Client: This site mixes exposed aromatic side chains with lysines, acidic residues and glycine-rich loops, so a binder has to cover greasy surface while satisfying the polar groups beside it. The target is a C-type lysozyme inhibitor domain-containing protein from Hyphomicrobiales.

Target sequence: MEQEGKFLGLLNGALIWKADGRSILLSNGTESVLRLTPPTQEADVTIRVPGAESVDRQTVRYTCGDKTVDAEYINAGPVSIARLTIGDDFVVAANVLSGSGAKYAGGRYIWWAKGNEAMLYDLYRGTDADGIACVPAP

Starting antibody Fv: VH: QVQLQESGPGLVAPSQSLSITCTVSGFSLTGSITNWVRQPPGKGLEWLGMIWDGGTIYYNSALKSRLSISKDNSKSQVFLKMNSLHTDDTARYYCARDSIFDSIYWGQGTTLTVSS VL: DIVLTQSPASLSASVGETVTITCRASGNVNRGLAWYQQKQGKSPQLLVYYAYALQDGVPSRFSGSGSGTQYSLKINSLQPDDFGSYYCQHLFSSPDTFGGGTKLEIK

Folding the sequences together gives this model.
């Protein structure tokens, strides 16, 4: 009751809102900030790999110019995929043949990893566009 | 058709420097790695270093103090420089390219003899 | 650095035999492994990349296999043209080191 009364009192004053990413910040112009964040929508996907005895997972964070990429490399027998969070984007990329390193293709992206580094290619920029160099984040 | 061709001086005196050029044709440099490899007479293959299309360079750790790799994208050329040559640097020198879109291609190599 | 140990260092076999050459890596190379054939006085010729993918123009009697740290090149029904040296190379990480080579001689 008292806690609700204080909350409703804040809402009755003149309020200013600002967008901050996917959140909304409310204030009375000087102090008192209320943060409203929408819930995240997610779904689970299960992939069953015939004959695989174990699953190996590794996560590496990269700096790619002014972007952050989180790559989760998942290996299960002959199957190799990467879950890529590229800034605000998310893709699942399948490993495909390459001369060296590991090449993953998913949606608009090609991810080419070798050693500790990678190149990110955005196919919306065209197939001749230069990749973005990616190094491990500290 | 992807082609690589190495060119270099052939014969060099000890303590001098080497410069070898790899000229690449038939593909874009985007999404490629160029490697340098050498083979002394009657011996195996030795990896010297490589350059990504993004400019990152790796060197053989035993040789890195004497090696420099660079490229000129406008000429489709990759360069290997090696300082302070020894007779042990006598070898056939190759460039090899791998690509995001295909397999691995080798040049025919160029022979360097280091002799006084 | 990943060290590749190639076995055997030399091998003699007759035409028509099946031979297997092995390459053991000191760390996981995740099928980023290539096999080359080199004949006297020539540049290395790619046979297999990504551990099992056959390069265009390579006869199907060549095959690669393996994963992790253990890899093999198999030559079925050996032909006179198959003699020479064979090298493995890993390409998963740098430095992209080579195996010591296997010299295949025809009896």
């Amino acid at each position: 009751m008292e806690q609700e009364g204080k909350f409703l009192g804040l809402l009755n004053g003149a309020l200013i809102w600002k967008a901050d990413g996917r959140s909304i910040l409310l204030s009375n112009g000087t102090e008192s900030v209320l943060r409203l964040t929408p819930p995240t929508q997610e779904a689970d996907v299960t992939i069953r790999v015939p004959g695989a005895e174990s699953v190996d997972r590794q996560t590496v964070r990269y700096t790619c110019g002014d972007k952050t990429v989180d790559a989760e490399y998942i290996n299960a027998g002959p199957v190799s995929i990467a879950r890529l969070t590229i800034g605000d984007d998310f893709v699942v990329a399948a490993n495909v043949l390459s001369g060296s390193g590991a090449k993953y293709a998913g949606g608009r992206y090609i991810w080419w990893a070798k050693g500790n580094e990678a190149m990110l290619y955005d196919l919306y920029r065209g197939t001749d566009a230069d990749g973005i160099a990616c190094v491990p984040a500290p | 058709q992807v082609q690589l061709q190495e060119s270099g001086p052939g014969l060099v005196a000890p303590s001098q420097s080497l410069s070898i050029t790899c000229t690449v044709s038939g593909f874009s440099l985007t999404g490629s790695i160029t490697n340098w490899v050498r083979q002394p007479p009657g011996k195996g293959l030795e990896w010297l270093g490589m350059i990504w299309d993004g400019g990152t360079i790796y060197y053989n750790s035993a040789l890195k103090s004497r090696l420099s790799i660079s490229k000129d994208n406008s000429k489709s050329q990759v360069f290997l420089k090696m300082n302070s040559l020894h007779t042990d640097d006598t070898a056939r020198y190759y460039c090899a390219r791998d690509s995001i879109f295909d397999s691995i291609y080798w040049g025919q190599g160029t022979t360097l003899t280091v002799s006084s | 650095d990943i060290v590749l140990t190639q076995s055997p260092a030399s091998l003699s076999a007759s035409v028509g035999e099946t031979v297997t050459i092995t390459c053991r890596a000191s760390g996981n190379v995740n099928r980023g492994l290539a096999w080359y054939q080199q004949k006297q006085g020539k540049s290395p010729q790619l046979l297999v990349y990504y551990a099992y993918a056959l390069q265009d123009g390579v006869p199907s009697r060549f095959s690669g296999s393996g994963s992790g740290t253990q890899y093999s090149l198999k030559i079925n029904s050996l032909q006179p043209d198959d003699f020479g040296s064979y090298y493995c190379q890993h390409l998963f990480s740098s430095p992209d080191t080579f195996g010591g080579g296997t010299k295949l001689e025809i009896k």

Consultant: Every structure and outcome here is computed, and nothing is measured. Numbering runs sequentially along each chain. I mark antibody residues VH or VL; unmarked ones belong to the target.

Client: Does VH Ile33Leu weaken or strengthen binding?

Consultant: It is predicted to strengthen it, and becomes the current lead. This CDR-H1 residue keeps its contact with Trp112 and adds Lys114, perhaps because leucine branches farther from the backbone. Nearby, VH Asp98 gains a salt bridge to Lys103.

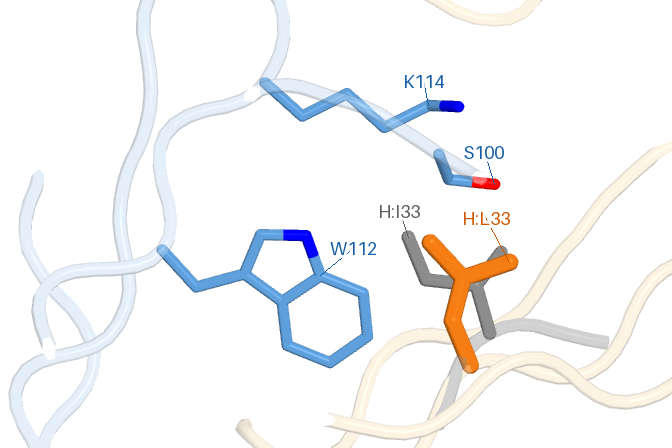
VH Ile33Leu near Ser100, Trp112 and Lys114, with the old side chain gray, the new one orange and the target blue. Here and below, any dashes link polar atoms that lie close in one sampled model; a bond that most other predictions lack is treated as absent in the text.

Client: Does VH Ser99Arg hurt binding?

Consultant: Yes, in the prediction. The CDR-H3 serine hydrogen-bonds to Lys103 through its backbone, whereas arginine loses that bond and only grazes Trp112. A long, positive side chain may sit poorly near the lysine.

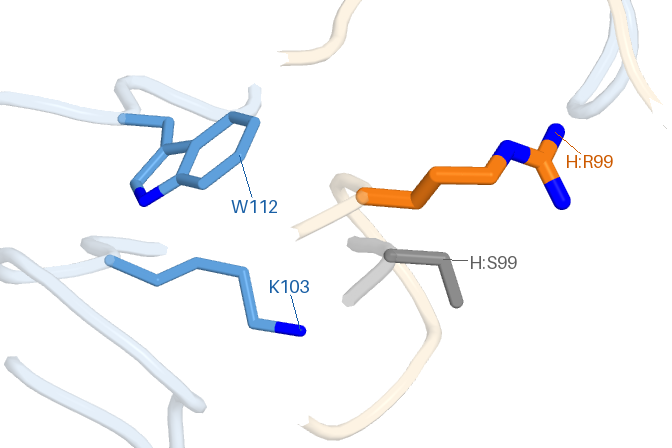
VH Ser99Arg with Lys103 and Trp112.

Client: With VH Asp53Tyr, Ser99Trp and Phe101Val together, is binding tightened or loosened?

Consultant: Greatly loosened, by the look of the model, which finds no reliable pose. In the current lead, these positions hydrogen-bond to Tyr121 and Lys103 and rest against Thr127, respectively. No single replacement can be blamed.

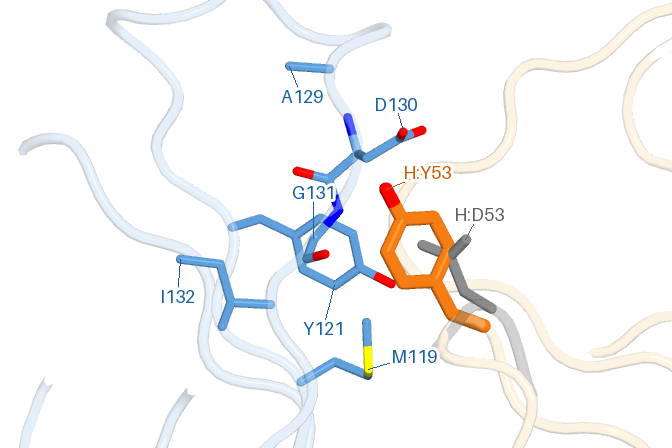
VH Asp53Tyr laid onto the earlier pose, near Met119, Tyr121 and Asp130.

Client: What verdict would you give VL Leu91Phe?

Consultant: Very unfavourable; predicted binding falls sharply. The CDR-L3 leucine lies against Gly99 and Ser100, with a backbone hydrogen bond to Gly101. Phenylalanine leaves the pose uncertain, possibly because its ring is too bulky for so close an approach.

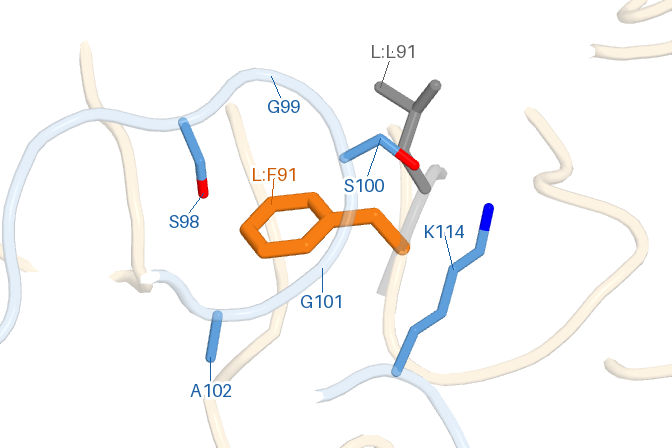
VL Leu91Phe beside Gly99, Ser100, Gly101 and Lys114.

Client: Does VL Asp96Gln weaken or strengthen binding?

Consultant: It weakens predicted binding severely. The CDR-L3 aspartate forms a salt bridge with Lys114, and with neutral glutamine no convincing pose emerges. That charge pair probably anchors the complex.

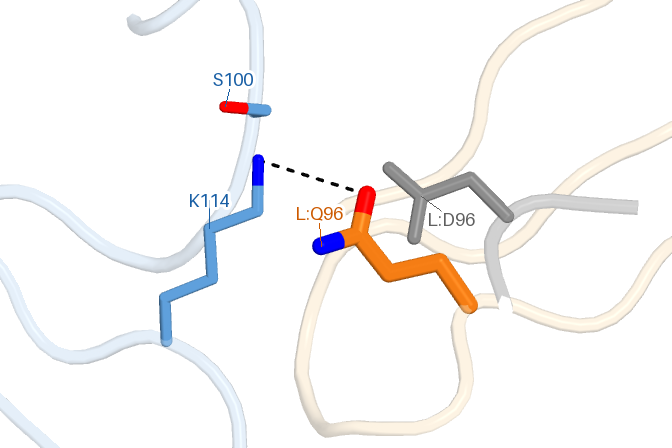
VL Asp96Gln with Ser100 and Lys114.

Client: Does VH Ile104Val hurt?

Consultant: Yes, modelled binding suffers. The CDR-H3 isoleucine sits against Gly99, which the shorter valine scarcely reaches, and VL Tyr49 loses contact with Ser98. Glycine offers no side chain, so the antibody apparently has to supply the reach.

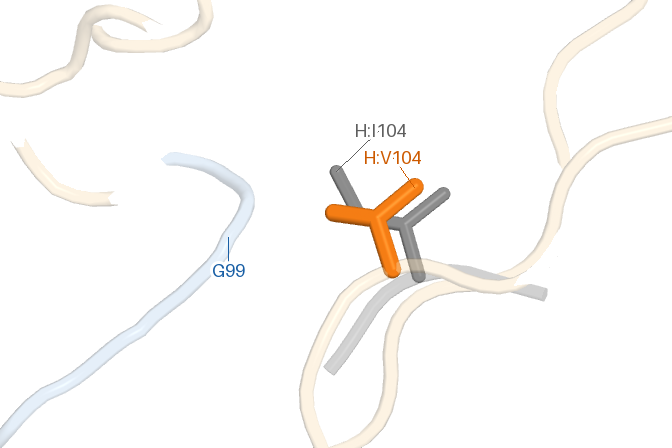
VH Ile104Val beside Gly99.

Client: With VH Thr56Ile, is binding tightened or loosened?

Consultant: Tightened, going by the prediction, so this is now the current lead. The CDR-H2 position trades a hydrogen bond to Glu117 for packing against it. An exposed hydrogen bond competes with water, so covering the glutamate's carbon chain may be worth more. VH Thr30 also gains a bond to the Asp128 backbone.

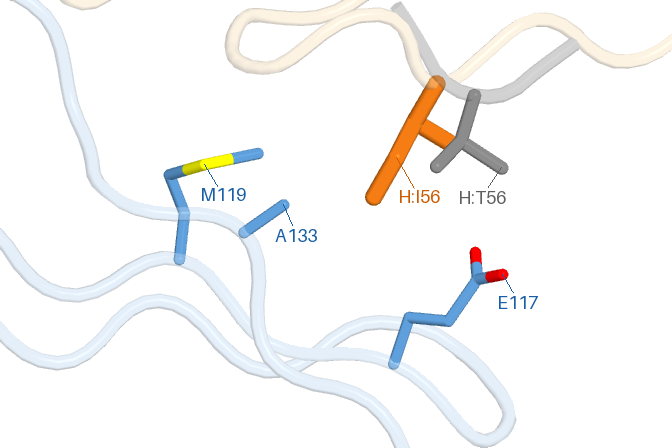
VH Thr56Ile with Glu117, Met119 and Ala133.

Client: Your verdict on VH Gly54Glu?

Consultant: Strongly unfavourable; computed binding drops a long way. The CDR-H2 glycine brushes Met119 and Ala133, while glutamate finds no stable partner, and the VH Thr30 bond to Asp128 disappears. The loop may need glycine's flexibility, or the added charge may clash with this acidic region.

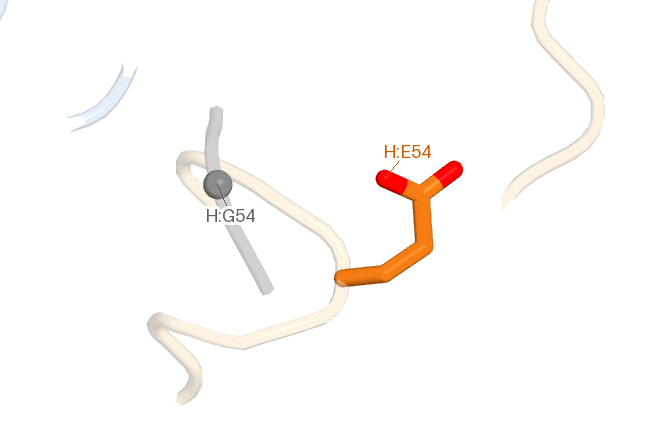
VH Gly54Glu, with the old binder laid onto the new pose and no target residue close enough to draw.

Client: Does VH Ile100Gln weaken or strengthen binding?

Consultant: The model says it weakens it. This CDR-H3 isoleucine nestles against Ile110, Trp112 and Tyr121, and glutamine gives up Tyr121. A polar amide seems a poor match for that hydrophobic patch.

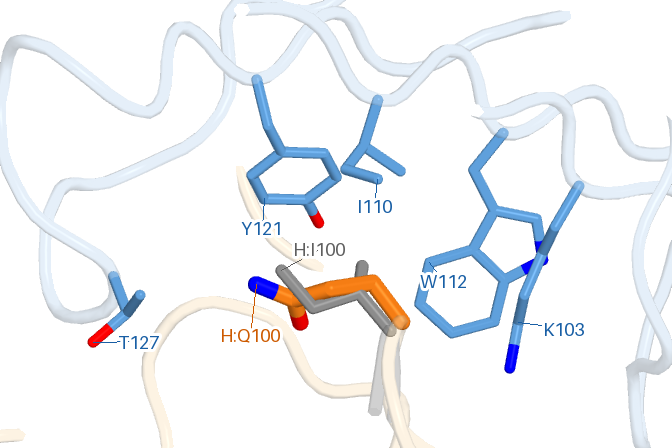
VH Ile100Gln with Lys103, Ile110, Trp112 and Tyr121.

Client: Do VH Thr30Ser, VH Tyr58His and VL Gly32Ile together hurt binding?

Consultant: No, they are predicted to help, and all enter the current lead. VH Ser30 keeps the bond to the Asp128 backbone, fits against Asp128 and Ala129, and adds a hydrogen bond to Asp130. VH His58 still bonds to Glu117 but loses tyrosine's packing. VL Ile32 meets Ser100 and Gly101, where glycine has no lasting contact. The credit cannot be divided among them.

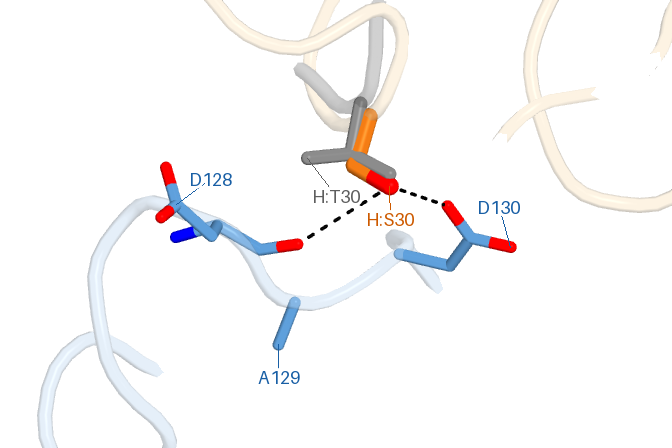
VH Thr30Ser with Asp128, Ala129 and Asp130.

Client: With VL Tyr52Phe, is binding tightened or loosened?

Consultant: Seemingly neither, in the model, so the current lead stays. The CDR-L2 tyrosine only skims Leu97, and phenylalanine makes no consistent contact. The hydroxyl appears to contribute little.

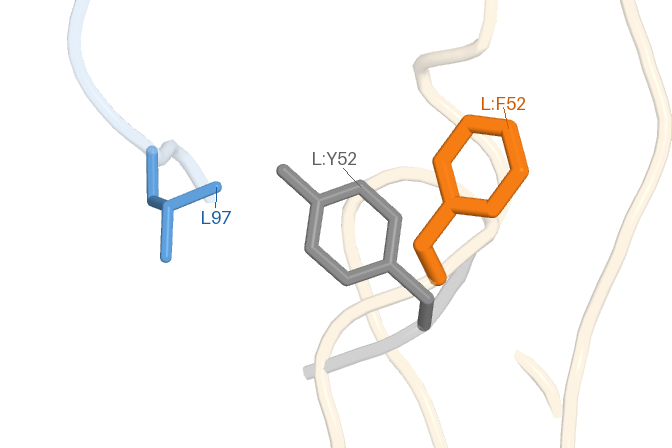
VL Tyr52Phe near Leu97.

Client: What is the verdict on VL Phe92Tyr?

Consultant: Neutral; predicted binding is flat, and we keep phenylalanine. It lightly touches Gly101, Lys114 and Gly115, while tyrosine bonds to Gly115 backbone to backbone, making no evident use of its hydroxyl.

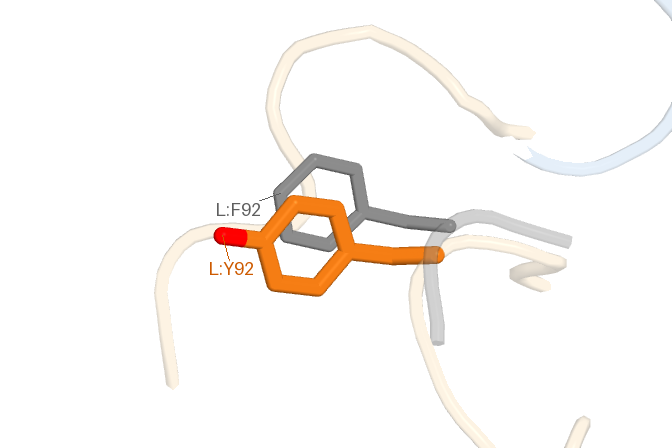
VL Phe92Tyr, with no target residue close enough to draw.

Client: Do VH Leu33Ala, VH Ser99Phe and VL Leu91Asp weaken or strengthen binding?

Consultant: Together they weaken it greatly in the prediction. Yet VH Ala33 still touches Trp112, VH Phe99 keeps the backbone bond to Lys103, and VL Asp91 adds a salt bridge to Lys114. Some CDR-H1 packing on Asp128 and Asp130 is lost, but the contacts do not clearly explain so large a fall.

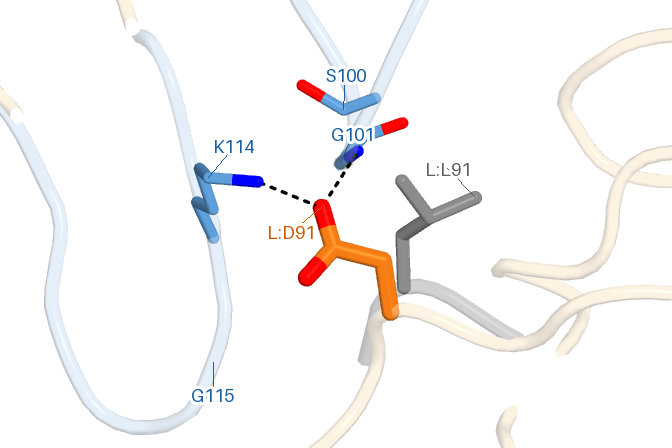
VL Leu91Asp with Ser100, Gly101, Lys114 and Gly115, the old binder laid onto the new pose.

Client: Does VH Asp53Phe hurt?

Consultant: Yes, it badly hurts predicted binding. Despite lying near the like-charged Asp130, this CDR-H2 aspartate hydrogen-bonds to Tyr121 and the Gly131 backbone. Phenylalanine touches Trp112 and Met119 but cannot make those bonds, and VH Ser30 loses its hold on Asp128. The polar network seems to outweigh any relief from repulsion.

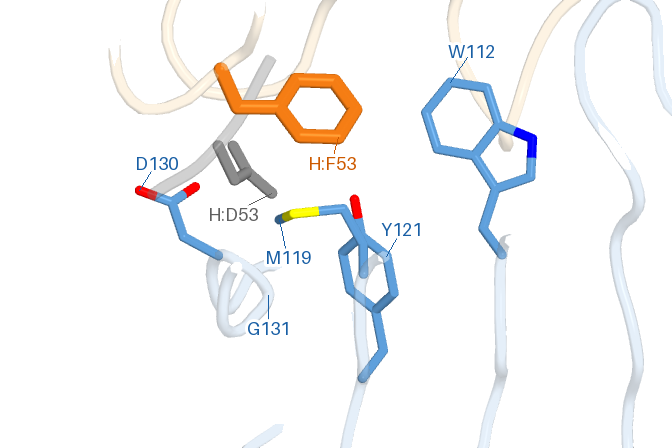
VH Asp53Phe with Trp112, Met119, Tyr121, Asp130 and Gly131.

Client: With VH Asp53Asn, Asp98Arg and Ile100Leu, is binding tightened or loosened?

Consultant: Much loosened, as modelled. VH Asn53 bonds to Asp130 instead of Tyr121 and Gly131. VH Arg98 loses aspartate's salt bridge to Lys103 and its hydrogen bonds to the Gly99–Ser100 loop, although VH Asp102 picks up the lysine. VH Leu100 keeps the hydrophobic contacts. The lost aspartates are plausible causes, but this variant isolates neither.

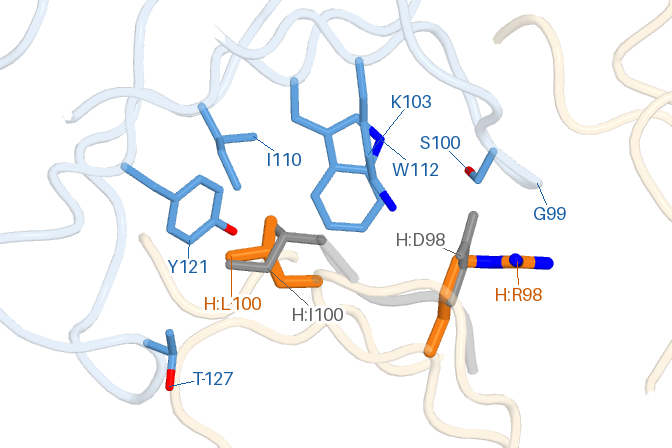
VH Asp98Arg and Ile100Leu with Gly99, Ser100, Lys103, Ile110, Trp112 and Tyr121.

Client: What verdict would you give VH Phe101Tyr with VL Leu91Ala and VL Ser93Thr?

Consultant: Neutral; expected binding hardly moves, and the current lead stands. VH Tyr101 still rests on Thr127, VL Ala91 keeps the Ser100 contact and Gly101 backbone bond, and VL Thr93 sits more closely against Gly115. A smaller side chain at VL 91 looks tolerable, at least in this company.

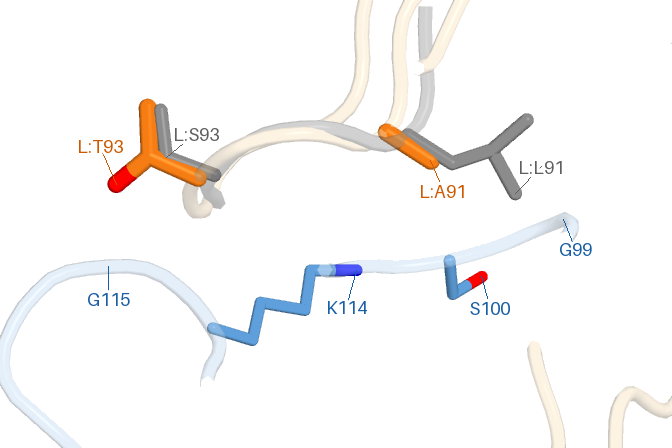
VL Leu91Ala and Ser93Thr with Gly99, Ser100, Lys114 and Gly115.

Client: Which design is best overall?

Consultant: The one carrying VH Thr30Ser, Ile33Leu, Thr56Ile and Tyr58His with VL Gly32Ile. It is predicted to bind far better than the start, with a confidently modelled interface.

Final sequences: VH: QVQLQESGPGLVAPSQSLSITCTVSGFSLSGSLTNWVRQPPGKGLEWLGMIWDGGIIHYNSALKSRLSISKDNSKSQVFLKMNSLHTDDTARYYCARDSIFDSIYWGQGTTLTVSS VL: DIVLTQSPASLSASVGETVTITCRASGNVNRILAWYQQKQGKSPQLLVYYAYALQDGVPSRFSGSGSGTQYSLKINSLQPDDFGSYYCQHLFSSPDTFGGGTKLEIK

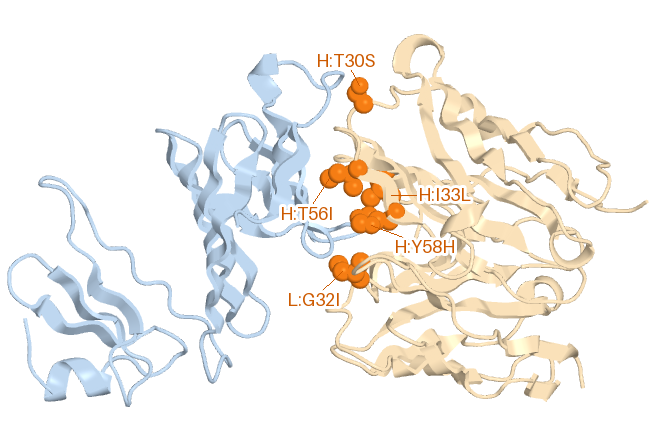
The final complex, target pale blue and binder pale orange, with side chains that differ from the start as orange spheres.

Client: So what does this target want from a binder?

Consultant: The predictions favour hydrophobic cover around Trp112, supplied by VH Leu33, VH Trp52 and VH Ile100, with VH Ile56 against Glu117 and Met119. Acidic partners suit the lysines: VL Asp96 for Lys114 and, though never changed alone, VH Asp98 for Lys103. VH Asp53 and VH Ser30 provide compact hydrogen-bonding groups for Tyr121 and the Asp128–Gly131 loop. The Gly99–Gly101 loop appears to prefer close aliphatic contact from VH Ile104, VL Leu91 and VL Ile32.

The predictions argue against an aromatic ring at VH 53 or VL 91, arginine at VH 99, glutamate at VH 54, a polar amide at VH 100, shortening VH Ile104 and neutralising VL Asp96. Swapping phenylalanine and tyrosine at VL 52 or VL 92 is expected to change little.